Client: How does a binder hold a site made mostly of small nonpolar side chains and exposed backbone, with aspartates at its edges? The target is a DUF3168 domain-containing protein, and its partner is a 74-residue helical minibinder.

Target sequence: MNIDTIPAALLTVGVPVSHYTASKQPDKYIVWAEDGQADSLWSDGRMQEQVVQGTIDYFTKTENDPKVAVIPNALIDADISFRLNSVQFEDETKYIHYEWIFEVV

Starting binder: SNYLDKLSDEELAQKIITAILAYVKNGDNAGMVDIMQNGKPDRIARMVKRAIELVEDSDARRLLTLLYKALENQ

Predicted structure:
């Protein structure tokens, strides 16, 4: 299980990256977290493979932000499985919020 | 033509090591953000590879190795 692949890929994006929580909220930033064990394959009372699932959350003040494409491309280049989970505009903070769910073995 | 262009290859490799150690030790990626925003992609990839050869910390070397693989595919 190679969870360090997540921060390694995100470091190539060139925006601030925080694990679990961001102590500062600049105009663009990423927060990532594992959110527990995903489904596991079990046989004969033994785990055959463990998959870790988590989220990558990108917050930006920029409409049509070019980084929105850069992030999934970085995940692809690092062989990380992911899907886009949601895109929201947060009225109170004015961030556009993109969230991907990742899986790593 | 930015300040990273003025650094020698050895100076840039050391800057990368300093930046990745700050991340590994303290979760502080400000140095890496600065490098990725201002550096030329091909040079950064070469200097990450050089940094892998120079760094003594095993956790930093492991993360730099993963970073190099990510950069190589871009």
């Amino acid at each position: 299980m190679n969870i360090d692949t997540i921060p390694a890929a995100l470091l190539t994006v060139g925006v601030p990256v925080s694990h679990y929580t961001a102590s500062k909220q600049p105009d663009k930033y990423i927060v990532w977290a594992e959110d527990g064990q995903a489904d596991s394959l079990w046989s004969d009372g033994r785990m055959q493979e463990q998959v870790v699932q988590g989220t990558i959350d990108y917050f930006t003040k920029t409409e049509n932000d070019p980084k929105v494409a850069v992030i999934p491309n970085a995940l692809i280049d690092a062989d990380i499985s992911f899907r886009l989970n949601s895109v929201q505009f947060e009225d109170e903070t004015k961030y556009i919020h993109y969230e991907w769910i990742f899986e790593v073995v | 033509s930015n300040y990273l262009d003025k650094l020698s290859d050895e100076e840039l490799a050391q800057k990368i090591i300093t930046a990745i150690l700050a991340y590994v030790k303290n979760g502080d990626n400000a140095g890496m953000v600065d490098i990725m925003q201002n550096g030329k992609p091909d040079r950064i990839a070469r200097m990450v590879k050089r940094a892998i050869e120079l760094v003594e910390d095993s956790d930093a070397r492991r993360l730099l190795t993963l970073l190099y693989k990510a950069l190589e595919n871009q």

Consultant: It has to cover the nonpolar surface while leaving polar groups a partner or access to water. Binder helix 2 lies along target L11 through V17, while helix 4 meets target D4, A8, T12 and D77. All structures and binding effects here are computed predictions, not measurements. Each design is a mutation or two away from the reference, the best binder so far, and is compared with it.

Client: What does V to Y at position 33 do?

Consultant: Predicted affinity is lower than for the start. V33, on helix 2, rests against target V15 and P16. Tyrosine also reaches target G14, but binder Q37 loses its hydrogen bond to that glycine's backbone. The ring may disturb its neighbor's fit.

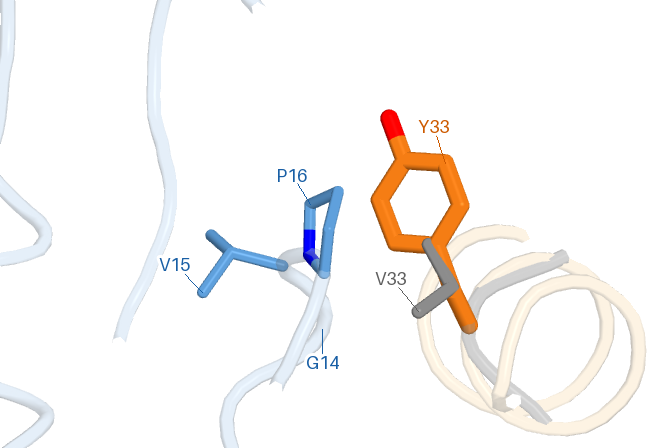
V to Y at position 33, with the old side chain gray, the new one orange, and target G14, V15 and P16 blue. Each close-up shows one of several predicted models, with close polar atoms joined by dashes; the description keeps to bonds found in a majority of the models.

Client: And M to L at position 36?

Consultant: That scores far below the reference. Methionine extends from helix 2 to target T12, whereas leucine meets target L11 instead. Both are nonpolar, so the likely issue is leucine's shorter, branched shape.

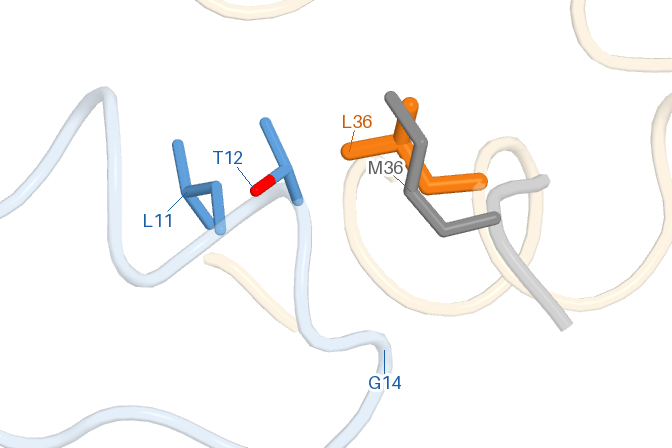
M to L at position 36, beside target L11, T12 and G14.

Client: What about Q to F at position 37?

Consultant: Predicted binding is reduced. This helix 2 glutamine lies against target G14 and hydrogen bonds to its backbone. Phenylalanine cannot make that bond and only grazes the glycine, apparently offering little in exchange.

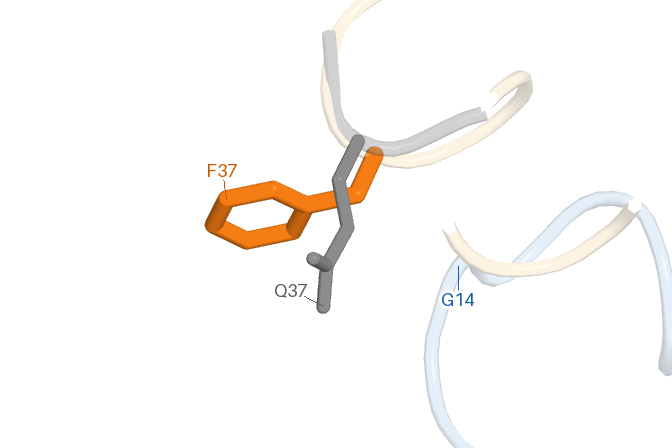
Q to F at position 37, with target G14.

Client: How does M to N at position 36 fare?

Consultant: It is much less likely to bind, by the model. Methionine's contact is with target T12, but the variant cannot be placed reliably, so its contacts are unknown. Plausibly, asparagine is too short to substitute.

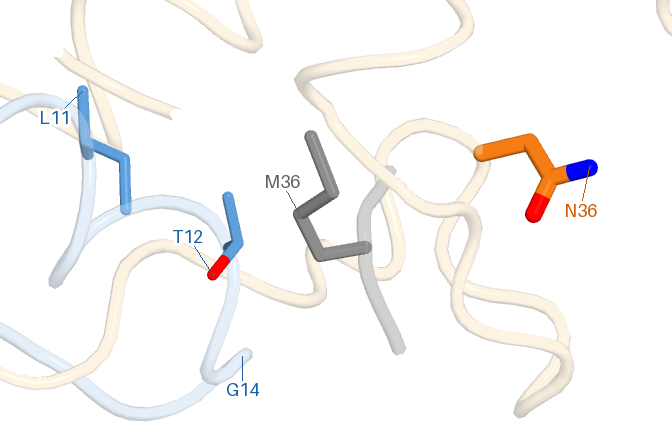
M to N at position 36, overlaid on the reference pose near target L11, T12 and G14.

Client: Suppose we combine A to I at position 70 with N to R at position 73?

Consultant: Predicted binding is improved, and both helix 4 mutations enter the reference. Where alanine hardly reaches the target, isoleucine sits against target A8, A9 and A78. Arginine keeps asparagine's contact and backbone hydrogen bond with target D77, adding a salt bridge to target D79. Either nonpolar filling or charge pairing could help; this design cannot separate them.

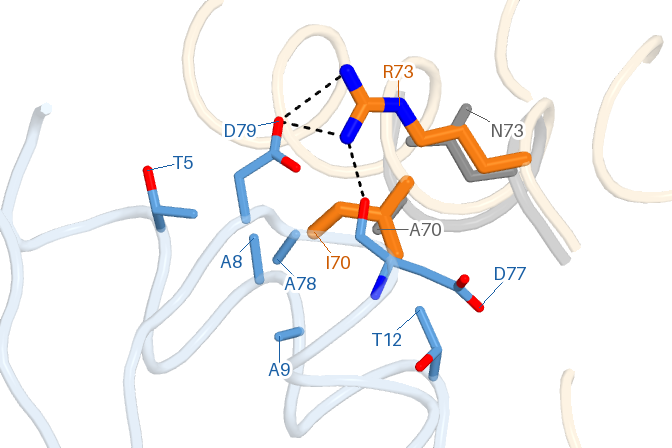
A to I at position 70 and N to R at position 73, with target A8, A9, D77, A78 and D79.

Client: What about V to N at position 33 with I to K at position 70?

Consultant: The pair scores far below the new reference. There, V33 touches target V15 and I70 covers the target alanines; the variant has no dependable pose to compare. Polar groups may suit these surfaces poorly, but neither mutation can be blamed alone.

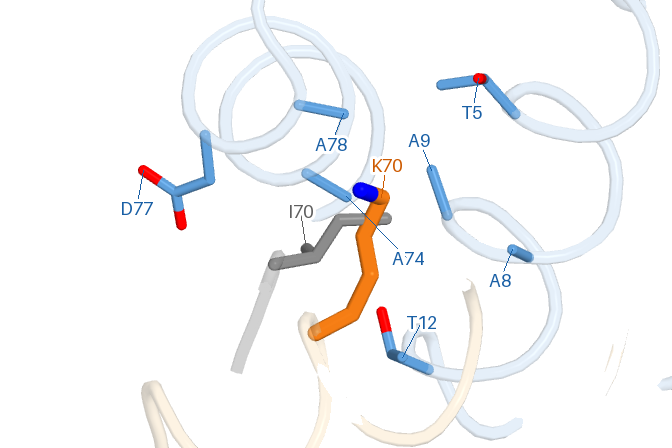
I to K at position 70, near target A8, A9, T12, D77 and A78.

Client: And L to I at position 67?

Consultant: Predicted affinity is higher, so this mutation is carried forward. Leucine on helix 4 only skims target A8, L11 and T12, while isoleucine settles against A8 and L11. Binder L66 also gains target A8, although binder N29 and M32 lose target L11, and binder Q74 loses its hydrogen bond to target T12. Branching nearer the backbone seems to fit better here.

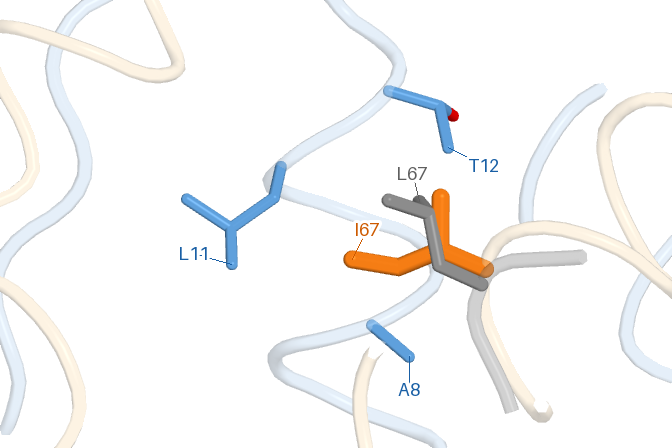
L to I at position 67, facing target A8, L11 and T12.

Client: What happens with R to H at position 73?

Consultant: It is expected to reduce affinity. Histidine still touches target D77, but loses both the hydrogen bond to its backbone and the salt bridge to target D79. Being shorter and mostly uncharged probably accounts for that.

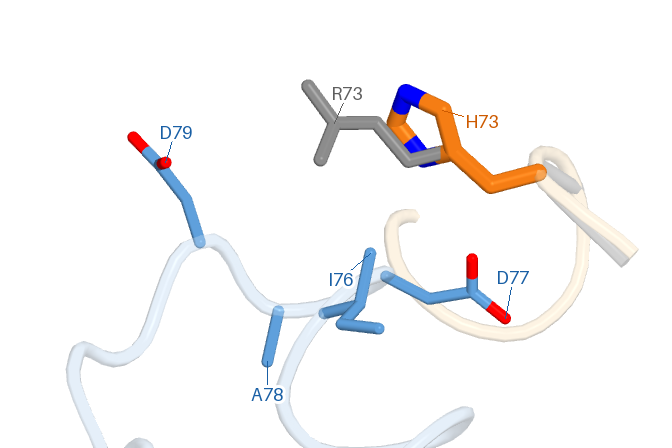
R to H at position 73, beside target I76 through D79.

Client: How about L to Q at position 71?

Consultant: Predicted binding is essentially unchanged, and the reference stays. This helix 4 leucine leans on target T12, which glutamine only brushes. Binder Q74 gains contact with target D77, while binder Q37 no longer nestles against target G14. The leucine's contact appears to matter little.

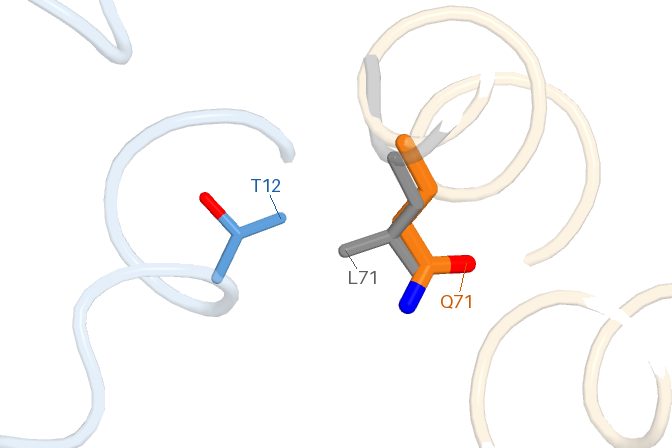
L to Q at position 71, with target T12.

Client: What of N to F at position 29 together with I to N at position 67?

Consultant: Predicted affinity is much lower. On helix 2, phenylalanine touches target P7, L11 and V17 but gives up asparagine's hydrogen bond to the V17 backbone. Binder N67 trades nonpolar contact with target A8 and L11 for a hydrogen bond to the A8 backbone. Among other shifts, binder Y23 loses target L11 and binder L63 loses target A8. Either mutation could be responsible, and the new contacts evidently do not compensate.

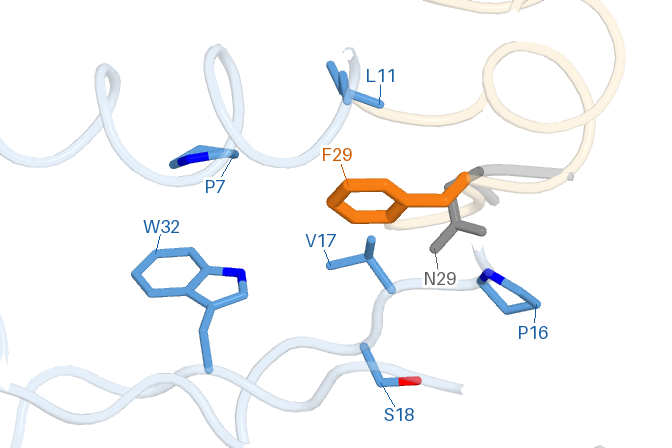
N to F at position 29, among target P7, L11, P16 and V17.

Client: And V to F at position 33 plus I to R at position 70?

Consultant: The model makes this design far less likely to bind. Arginine gains a hydrogen bond to target T12 and a salt bridge to target D77, but abandons isoleucine's contacts with target A8 and A78. Phenylalanine adds target G14 while binder Q37 loses its hydrogen bond there, as with tyrosine. A charge on the alanine patch and a ring beside the target loop may both cost something.

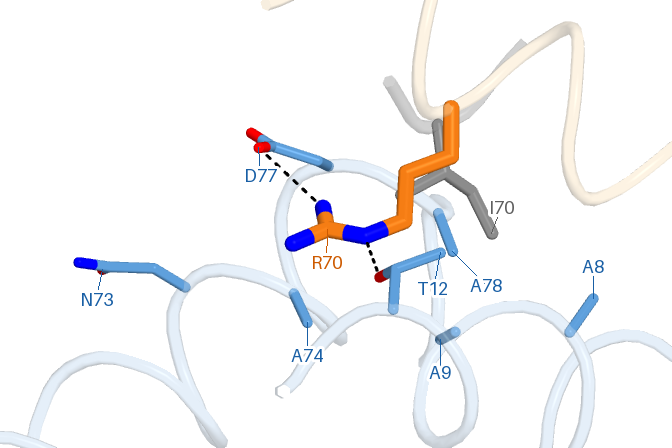
I to R at position 70, with target A8, A9, T12, A74, D77 and A78.

Client: What does R to K at position 73 give?

Consultant: It scores level with the reference, which keeps arginine. Lysine preserves the contact and backbone hydrogen bond with target D77 and the salt bridge to target D79. Set beside histidine, this suggests that reach and positive charge are what count.

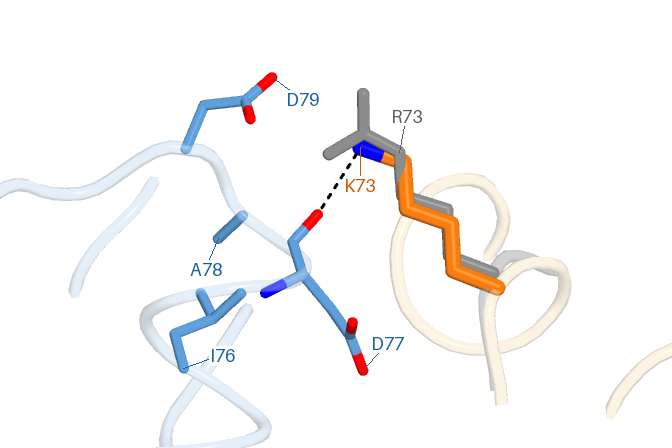
R to K at position 73, alongside target I76 through D79.

Client: And N to S at position 29?

Consultant: That scores far above the reference and replaces it. Serine, like asparagine, touches target V17 and hydrogen bonds to its backbone. Elsewhere, binder M32 regains target L11 and binder L63 meets target P7. A smaller side chain that keeps the bond may let its neighbors sit closer, though these modest changes do not fully explain so large a gain.

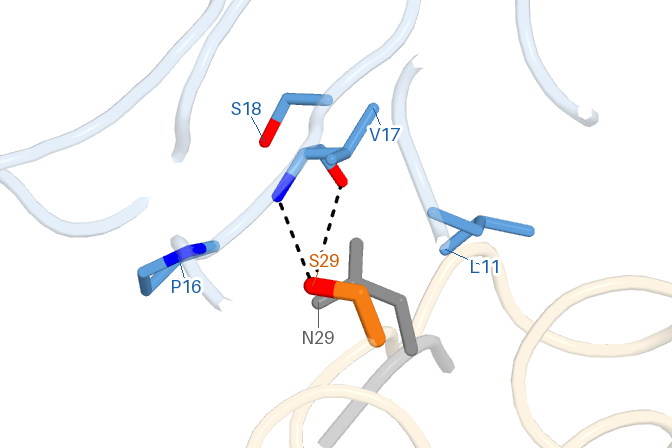
N to S at position 29, near target L11, P16, V17 and S18.

Client: What about L to I at position 71?

Consultant: Predicted affinity is about the same, so leucine stays. Both side chains rest on target T12, and binder L63 slips away from target P7. As with glutamine, the position looks tolerant.

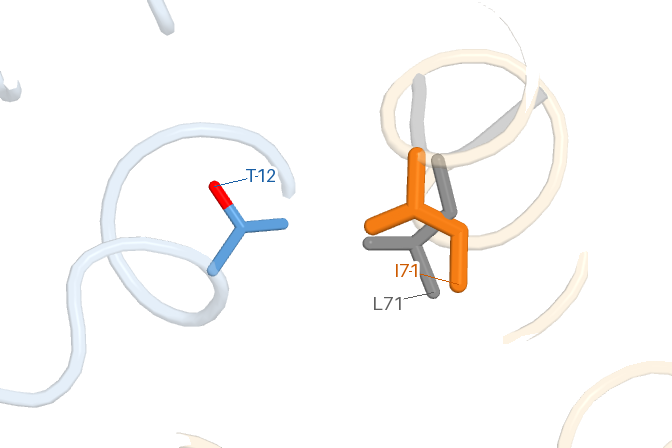
L to I at position 71, next to target T12.

Client: How does S to N at position 29 fare with I to G at position 70?

Consultant: Predicted binding is greatly reduced. Asparagine keeps the bond to target V17 and adds target L11, yet it undoes a favorable mutation. Glycine, with no side chain, leaves target A8, A9 and A78 and scarcely reaches target D77; binder I67 also loses target L11. Uncovering the alanines probably hurts, but the return to asparagine could explain much of the drop.

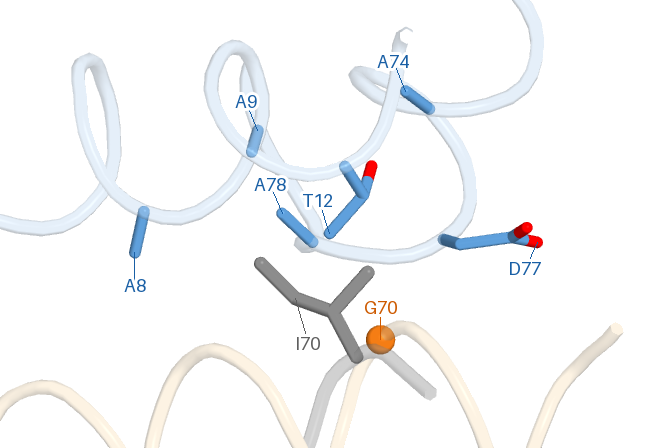
I to G at position 70, opposite target A8, A9, D77 and A78.

Client: What happens with M to R at position 36?

Consultant: No real change in affinity is expected, and methionine is retained. Arginine keeps the contact with target T12, hydrogen bonds to its backbone and touches target G14. Binder Q74 also bonds to target T12, while binder Q37 and L63 lose some packing. Given leucine and asparagine, a long, flexible chain seems more important here than a purely nonpolar one.

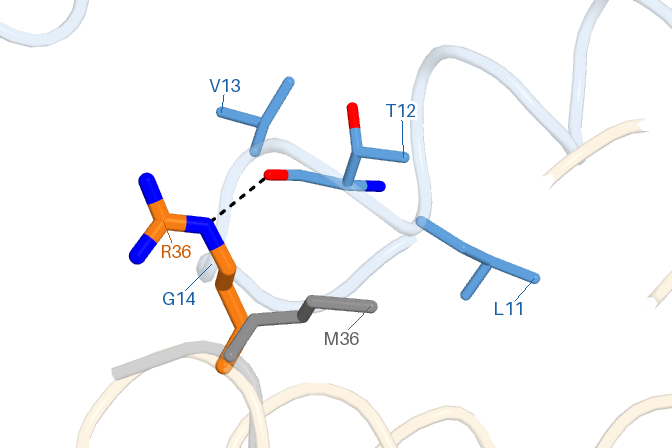
M to R at position 36, with target L11 through G14.

Client: And L to F at position 12 with A to I at position 45?

Consultant: The design scores about even with the reference, and neither mutation is kept. These binder positions, on helices 1 and 3, make no persistent contact with the target before or after, which probably explains the indifference.

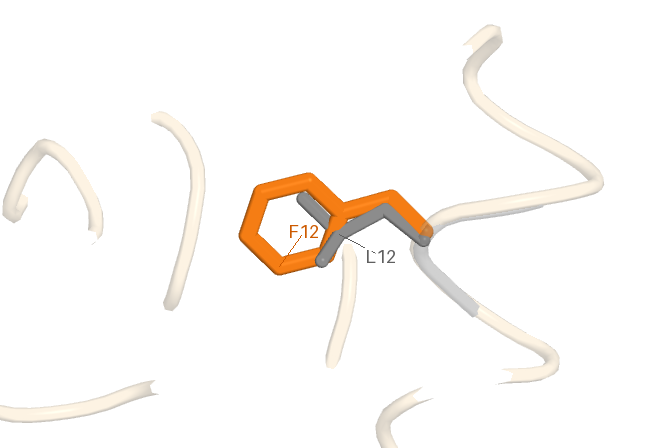
L to F at binder position 12, with no target residue near enough to draw.

Client: Which design is best overall?

Consultant: The one with N to S at position 29, L to I at position 67, A to I at position 70 and N to R at position 73. It scores far above the start, and its interface is predicted with confidence.

Its sequence is: SNYLDKLSDEELAQKIITAILAYVKNGDSAGMVDIMQNGKPDRIARMVKRAIELVEDSDARRLLTLIYKILERQ

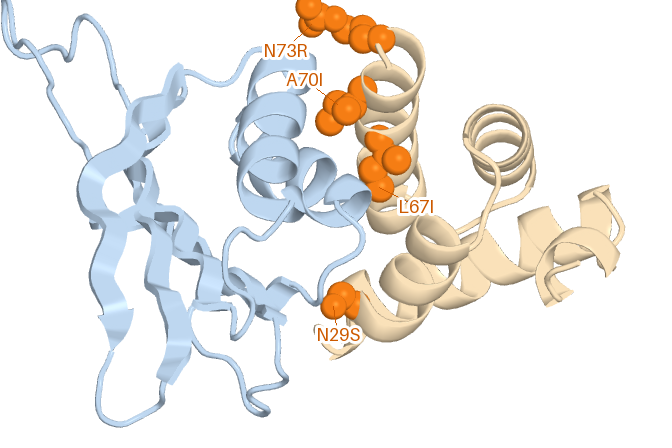
The whole final complex, with the target pale blue, the binder pale orange and side chains that differ from the start as orange spheres.

Client: So what does this target want from a binder?

Consultant: The predictions favor a close nonpolar fit bordered by specific polar contacts. On helix 4, that means isoleucine at 67 against target A8 and L11, and probably isoleucine at 70 over the target alanines, although 70 never changes alone. Position 73 does best with arginine or lysine reaching target D77 and D79. On helix 2, they favor a small hydrogen-bonding serine at 29, compact valine at 33, long methionine or arginine at 36, and glutamine at 37 for the target G14 backbone. Binder Y23, M32, L63 and L66 add packing and R62 pairs with target D4, but none of these is varied. Position 71 allows some latitude.

The predictions argue against aromatic rings at 33 or 37, shorter side chains at 36 and histidine at 73. Less certainly, because the evidence comes from paired mutations, they also disfavor phenylalanine at 29, asparagine at 33 or 67, and a positive charge or glycine at 70.